A minibinder for arsenate reductase ArsC, round by round

The target is ArsC, a bacterial enzyme that reduces arsenate to arsenite.

Target sequence: MDKILVLCTGNSCRSQMAHGWLLHLANLMKLDIEVCSAGVETHGLNPLAVKVMTESGIDISQHTSNHIDEYFSKGITHALTVCDHAAEVCPIFPEKVDVSHHNFTDPSKQKGTEEEVMPAYRNTRNEIRDYCLKYLQKHFIKLVE

The binder has 63 residues and two helices.

Starting binder sequence: QESLAEFLRRFMRAVRERLRSSDLSPKEREQLEAILAVLREEYRAARRRERRQRRRRSSSHSQ

Backbone model:
């Protein structure tokens, strides 16, 4: 059973969106994989990340913010770091884990009312969606070039 | 900015293009057809969701 661990610093926003997209797209592609996410810190689930994923029909509201130490020996086969800091501090896994990296813009850096910041969250959500499809095609199933 | 429905249409196009390949086994074809069927349903759901979201943003419902 292939198991993907998605990492960022706080496991609150970008890794949670990627967690949701990977699982959703894997189900659409009929892949039998597990997905989890963690951080080197735990910052709790970002409610705006939940909101923008709901706009796409994906419910991540029950996700938890987890520390990477909980997953170190849980049979991870693939690791995906989604921010540069997580890539810098990502531990060396004791087994043969396929490690990938793609930095996504941090939408939580935007200031303003919810209405003013939501476009940034939507942009990051869509960038993550596009990347997750390519990631699954590269590692698990070739559809078309 | 590509919408979810546009993304799903692009995804379906890629699957349909793979289905035109002459080197598919019968099992691979069956799998791709099953994926395409699920994608069609997701596309319709995304279209409905986007229409509801547009109506909510541009019209009044409070009367």
């Amino acid at each position: 059973m292939d198991k993907i661990l998605v990492l960022c610093t706080g496991n609150s926003c970008r890794s949670q969106m990627a967690h949701g997209w990977l699982l959703h797209l894997a189900n659409l592609m009929k892949l039998d994989i597990e997905v989890c996410s963690a951080g080197v810190e735990t910052h709790g689930l970002n409610p705006l990340a939940v909101k923008v994923m709901t706009e796409s029909g994906i419910d991540i509201s029950q996700h938890t913010s987890n520390h990477i130490d909980e997953y170190f020996s849980k049979g991870i086969t693939h690791a995906l770091t989604v921010c540069d800091h997580a890539a810098e501090v990502c531990p060396i896994f004791p087994e043969k884990v396929d490690v990938s990296h793609h930095n996504f813009t941090d939408p939580s850096k935007q200031k303003g009312t919810e209405e003013e910041v939501m476009p940034a969250y939507r942009n990051t959500r869509n960038e993550i969606r596009d990347y997750c499809l390519k990631y699954l095609q590269k590692h698990f199933i070739k559809l078309v070039e | 900015q590509e919408s979810l429905a546009e993304f799903l249409r692009r995804f379906m196009r890629a699957v349909r293009e793979r289905l035109r390949s002459s080197d598919l086994s019968p099992k691979e074809r069956e799998q791709l057809e099953a994926i395409l069927a699920v994608l069609r349903e997701e596309y319709r759901a995304a279209r409905r969701r986007e229409r509801r979201q547009r109506r909510r943003r541009s019209s009044s419902h409070s009367q």

The starting design covers a hydrophobic patch that includes the target's Leu25, Leu28, Met29, Leu133 and Leu143, bordered by the charged Arg129 and Asp130. Every structure here, and every gain, loss or tie, is a computed estimate rather than a measurement. Each round swaps binder residues in the reference, the best design so far, and is judged against it.

1. What happens when Arg18, in the first helix, goes to Leu? Predicted affinity is far lower. Arginine rests against the target's Leu143 and Val144, whereas the variant has no reliable docked position. Leucine might seem suited to such greasy neighbours, so arginine's reach or polar tip may matter.

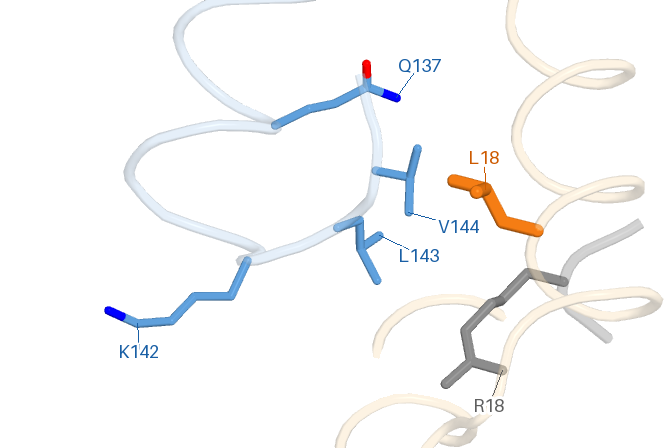
Arg18 to Leu near the target's Leu143 and Val144, with the old side chain gray, the new one orange and target residues blue. Throughout, dashed lines are the polar contacts of just the one model drawn; some don't hold up in repeat predictions, and the text doesn't count them.

2. How does Arg16 to Glu, a charge reversal in the same helix, fare? Predicted affinity is higher. Neither side chain touches the target steadily, though the backbone of the binder's Glu2 gains a hydrogen bond to the target's Asn126. The effect is probably indirect, and Glu16 joins the reference.

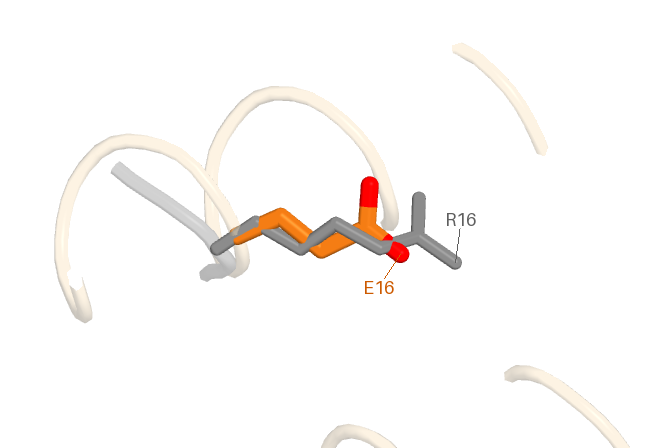
Arg16 to Glu, with no target residue near enough to draw.

3. What about Glu2 to Arg, in the opening loop? The variant has far lower predicted affinity and cannot be placed with confidence. Glutamate forms a salt bridge with the target's Arg129, despite lying near Asp130. Arginine would replace that attraction with repulsion, a plausible cause.

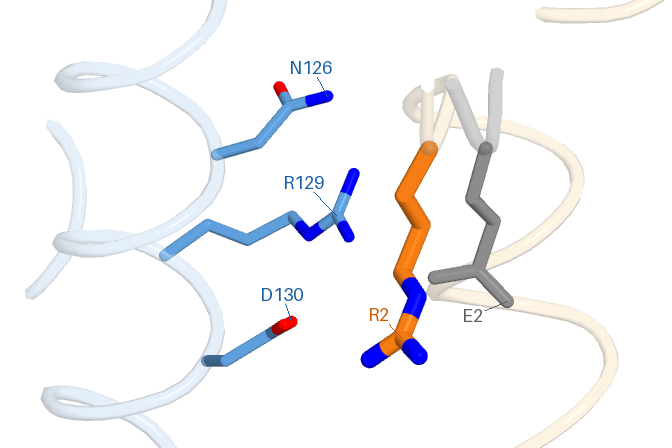
Glu2 to Arg, laid onto the earlier pose beside the target's Asn126, Arg129 and Asp130.

4. What follows from Val15 to Thr together with Arg18 to Gln? Predicted affinity ends up far lower, with no dependable binding pose. In the reference, Val15 grazes the target's Val144 and Arg18 leans on Leu143. Added polarity at 15 or lost reach and charge at 18 could be responsible.

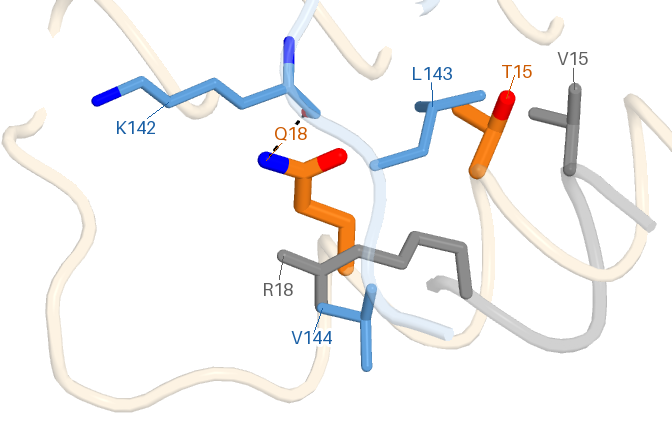
Val15 to Thr and Arg18 to Gln near the target's Lys142, Leu143 and Val144.

5. How do Phe7 to Leu and Phe11 to Tyr work out together? They give far lower predicted affinity and an uncertain pose. Phe7 lies against the target's Leu25, Arg129 and Leu133, and Phe11 against Met29, Leu133 and Leu143. One swap removes a ring and the other brings a hydroxyl into greasy surroundings, but this round cannot separate them.

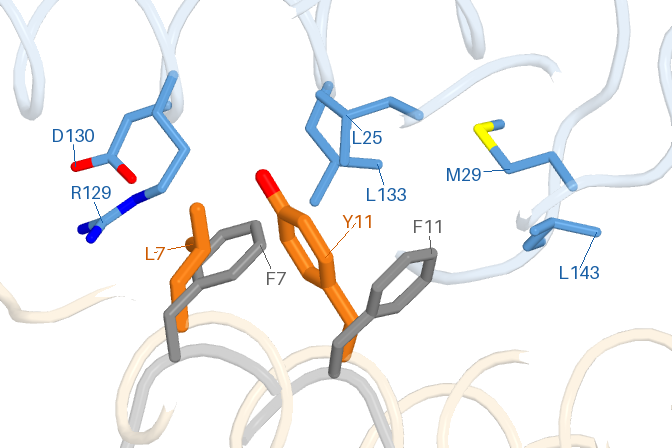
Phe7 to Leu and Phe11 to Tyr, laid onto the earlier pose near the target's Leu25, Met29, Arg129, Leu133 and Leu143.

6. What does Phe7 to Met do? Predicted affinity is far lower. Methionine holds no steady contact, the binder shifts, and its Glu2 loses hold of the target's Asn126 and Arg129. A flexible chain seems a poor substitute for a flat ring in this pose.

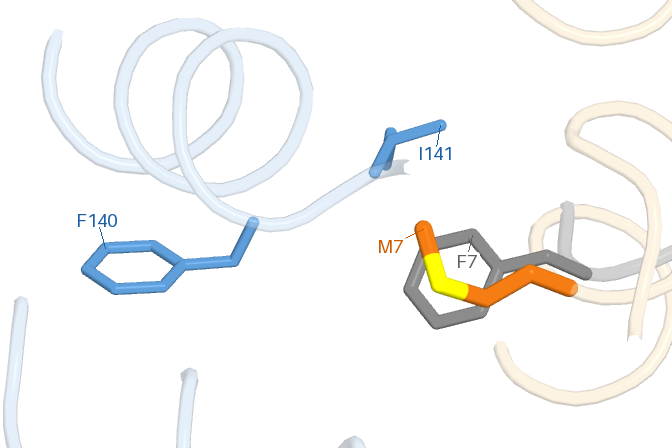
Phe7 to Met, with the old binder laid onto the new pose near the target's Phe140 and Ile141.

7. And Phe7 to Leu alone? Predicted affinity is far lower, and no convincing pose emerges. Leucine is hydrophobic, but probably cannot span the target's Leu25, Arg129 and Leu133 as the ring does. This swap suffices for a loss like that of round 5, leaving Tyr11 unjudged.

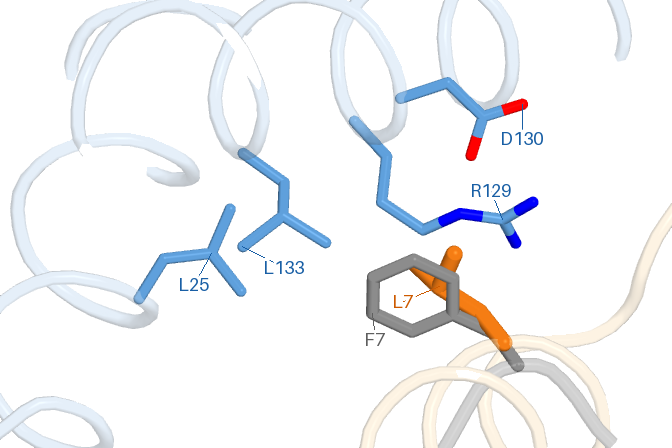
Phe7 to Leu, laid onto the earlier pose among the target's Leu25, Arg129, Asp130 and Leu133.

8. In the second helix, what comes of Glu42 to Lys? The result is far lower predicted affinity, without a trustworthy pose. Glutamate sits against the target's Leu28, a contact that does not explain the loss. The reversed charge may be unwelcome near the target's His24.

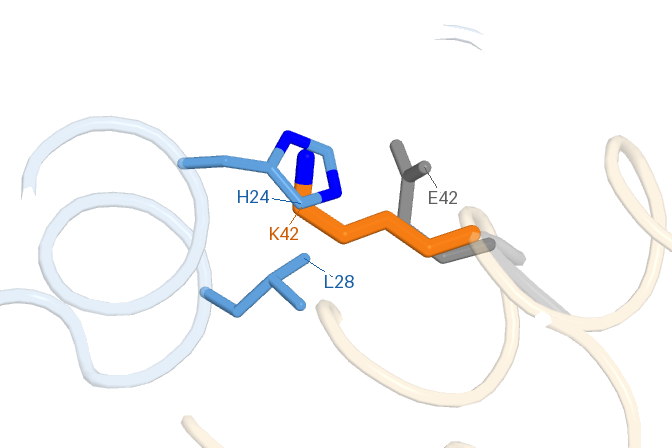
Glu42 to Lys, laid onto the earlier pose beside the target's His24 and Leu28.

9. What if Val38, a turn earlier, goes to Gly? Predicted affinity comes out higher. Valine presses on the target's Leu28, which glycine only brushes. Elsewhere, the binder's Val15 settles against Leu143, its Ala14 leaves Val144, and its Glu2 backbone trades Asn126 for Arg129. Less bulk may let the helices seat better, and Gly38 is kept.

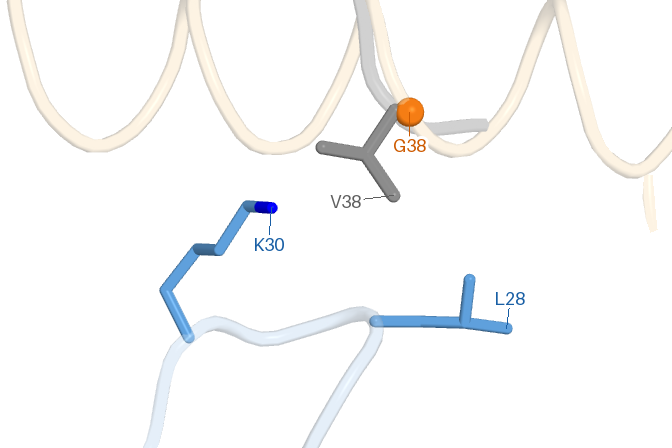
Val38 to Gly beside the target's Leu28 and Lys30.

10. Where does Phe7 to Gln with Arg10 to His lead? To far lower predicted affinity and no settled pose. The pair gives up both the ring against the target's Leu25, Arg129 and Leu133 and the salt bridge from Arg10 to the target's Asp130. Either loss could matter.

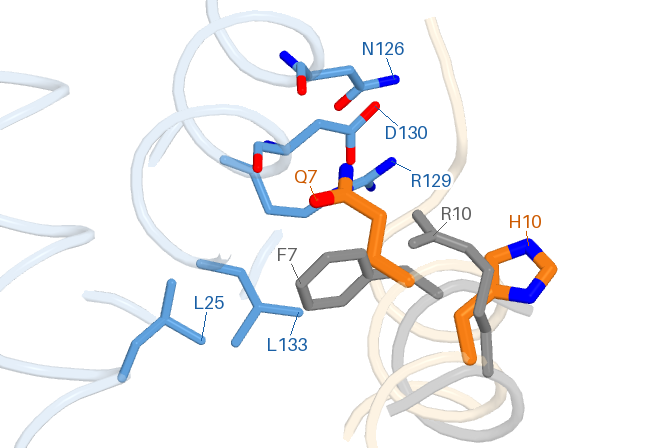
Phe7 to Gln and Arg10 to His, laid onto the earlier pose near the target's Leu25, Arg129, Asp130 and Leu133.

11. What is the effect of Val15 to Phe plus Gln53 to Tyr? Predicted affinity is far lower, and the docking is unresolved. Val15 touches the target's Leu143, while Gln53 hydrogen bonds to the backbone of the target's Glu55. Crowding at the first site or a broken bond at the second might be the cause.

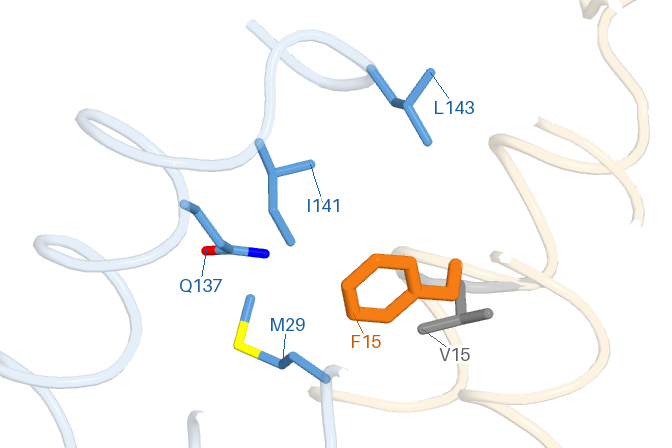
Val15 to Phe near the target's Met29, Gln137, Ile141 and Leu143.

12. How does the second helix respond to Ile35 to Tyr? Far lower predicted affinity follows, with no credible placement. Isoleucine nestles against the target's Met29 and Lys30, where a larger ring with a polar tip probably fits badly.

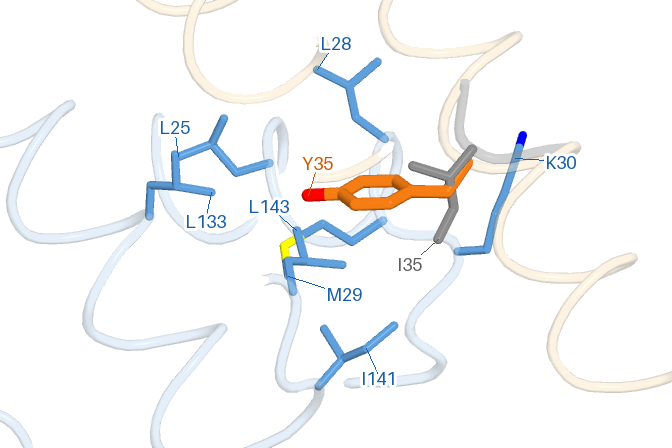
Ile35 to Tyr, laid onto the earlier pose near the target's Leu28, Met29, Lys30 and Ile141.

13. What about Leu4 to Phe with Phe7 to His? Predicted affinity is higher, and the binder changes position. Leu4 touched the target's Trp21 and Ser56, whereas Phe4 meets Arg129, Asp130 and Leu133, partly taking over from Phe7. His7 lies on the target's Leu133 and Lys134 and hydrogen bonds to Gln137. The binder's Leu8 reaches Leu133, its Phe11 adds Gln137 and Ile141, and its Glu2 lets go of Arg129. Neither swap can be credited alone, and both enter the reference.

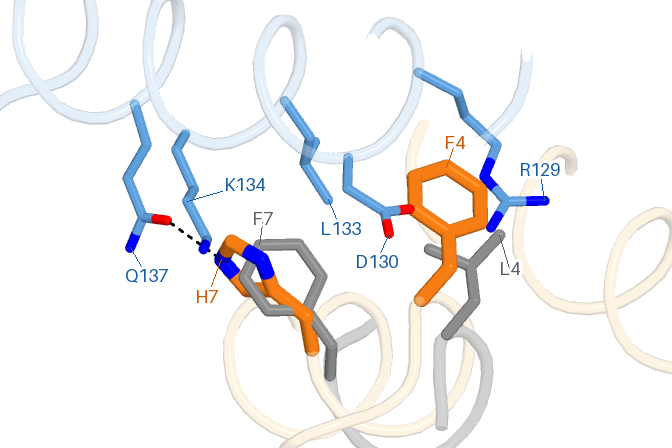
Leu4 to Phe and Phe7 to His, with the old binder laid onto the new pose by the target's Arg129, Asp130, Leu133, Lys134 and Gln137.

14. What does Arg29 to Val, in the binder's second helix, bring? Predicted affinity is about the same. Neither side chain has a lasting target contact, which may explain the indifference. Arg29 stays.

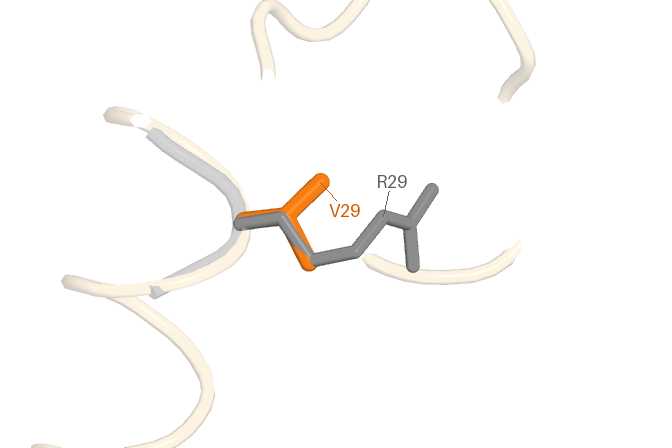
Arg29 to Val, with no target residue within drawing range.

15. How does Arg18 to Leu fare in the shifted pose? Predicted affinity is far lower, and the docking again becomes unreliable. Arginine now both rests on the target's Leu143 and hydrogen bonds to its backbone. Leucine's side chain cannot make that bond, which fits the idea that a long, polar residue belongs here.

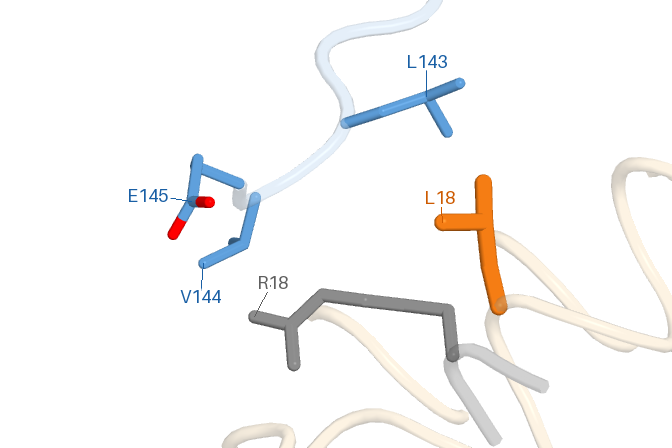
Arg18 to Leu near the target's Leu143, Val144 and Glu145.

16. What happens with His7 to Leu? Predicted affinity is essentially unchanged, so His7 remains. Leucine keeps the target's Leu133 and Lys134 and adds Asp130, but lacks the hydrogen bond to Gln137. The binder's Arg49 gains the target's Ser56, while its Phe4 leaves Asp130 and its Arg18 loses the bond to Leu143. Unlike in round 7, leucine is tolerated, perhaps because Phe4 now supplies the ring.

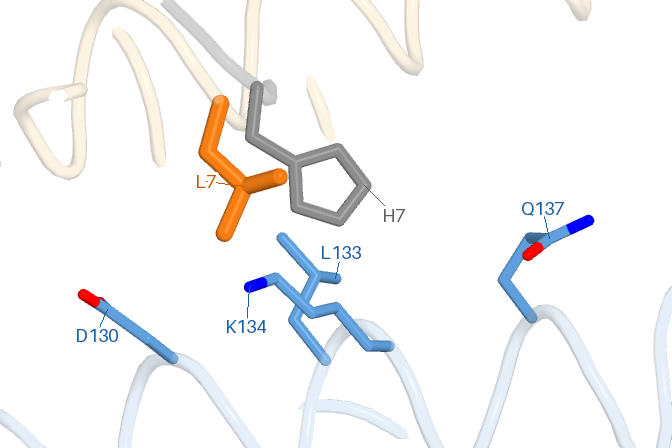
His7 to Leu among the target's Asp130, Leu133, Lys134 and Gln137.

17. What comes of Leu39 to Asn, in the second helix? Predicted affinity is far lower, with no well-defined pose. Leucine lies against the target's Met29, and a shorter, polar amide is probably a poor partner for that greasy side chain.

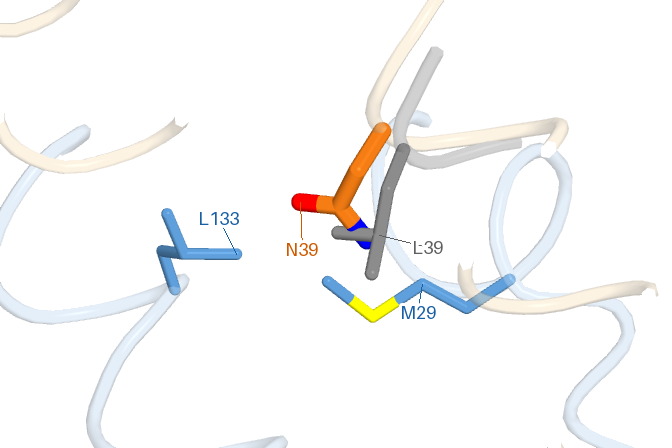
Leu39 to Asn near the target's Met29 and Leu133.

The best design is the one from round 13, carrying Leu4 to Phe, Phe7 to His, Arg16 to Glu and Val38 to Gly. Its predicted affinity is far higher than the starting design's, and its interface is modelled with confidence.

Final binder sequence: QESFAEHLRRFMRAVEERLRSSDLSPKEREQLEAILAGLREEYRAARRRERRQRRRRSSSHSQ

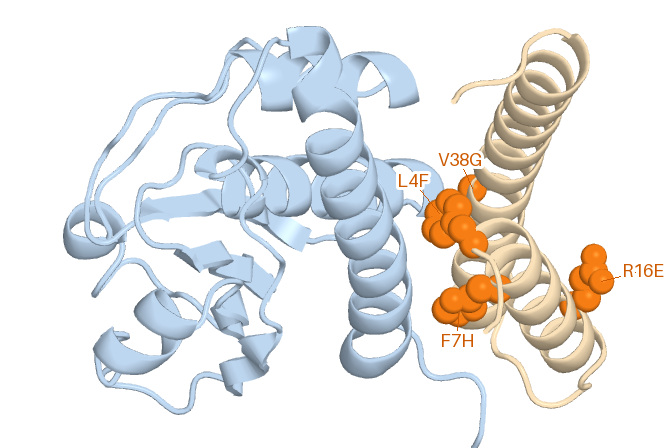
The whole final complex, with the target pale blue, the binder pale orange and side chains that differ from the start as orange spheres.

The predictions favor an aromatic ring against the target's Arg129 and Leu133, supplied first by binder position 7 and finally by Phe4. With Phe4 present, His and Leu serve about equally at 7. The binder's Leu8, Phe11 and Val15 extend the hydrophobic face across the target's Leu133, Ile141 and Leu143, and its Arg18 caps that face at Leu143.

On the second helix, the predictions favor aliphatic Ile35 and Leu39 against the target's Met29, tiny Gly38, and acidic Glu42, which ends up hydrogen bonded to the target's His24 and resting on Leu25 and Leu28. Away from the interface, they prefer Glu to Arg at 16. They argue against removing the ring without a replacement, Leu at 18, Tyr at 35, Asn at 39 and, at least in the earlier pose, a positive charge at 2 or 42.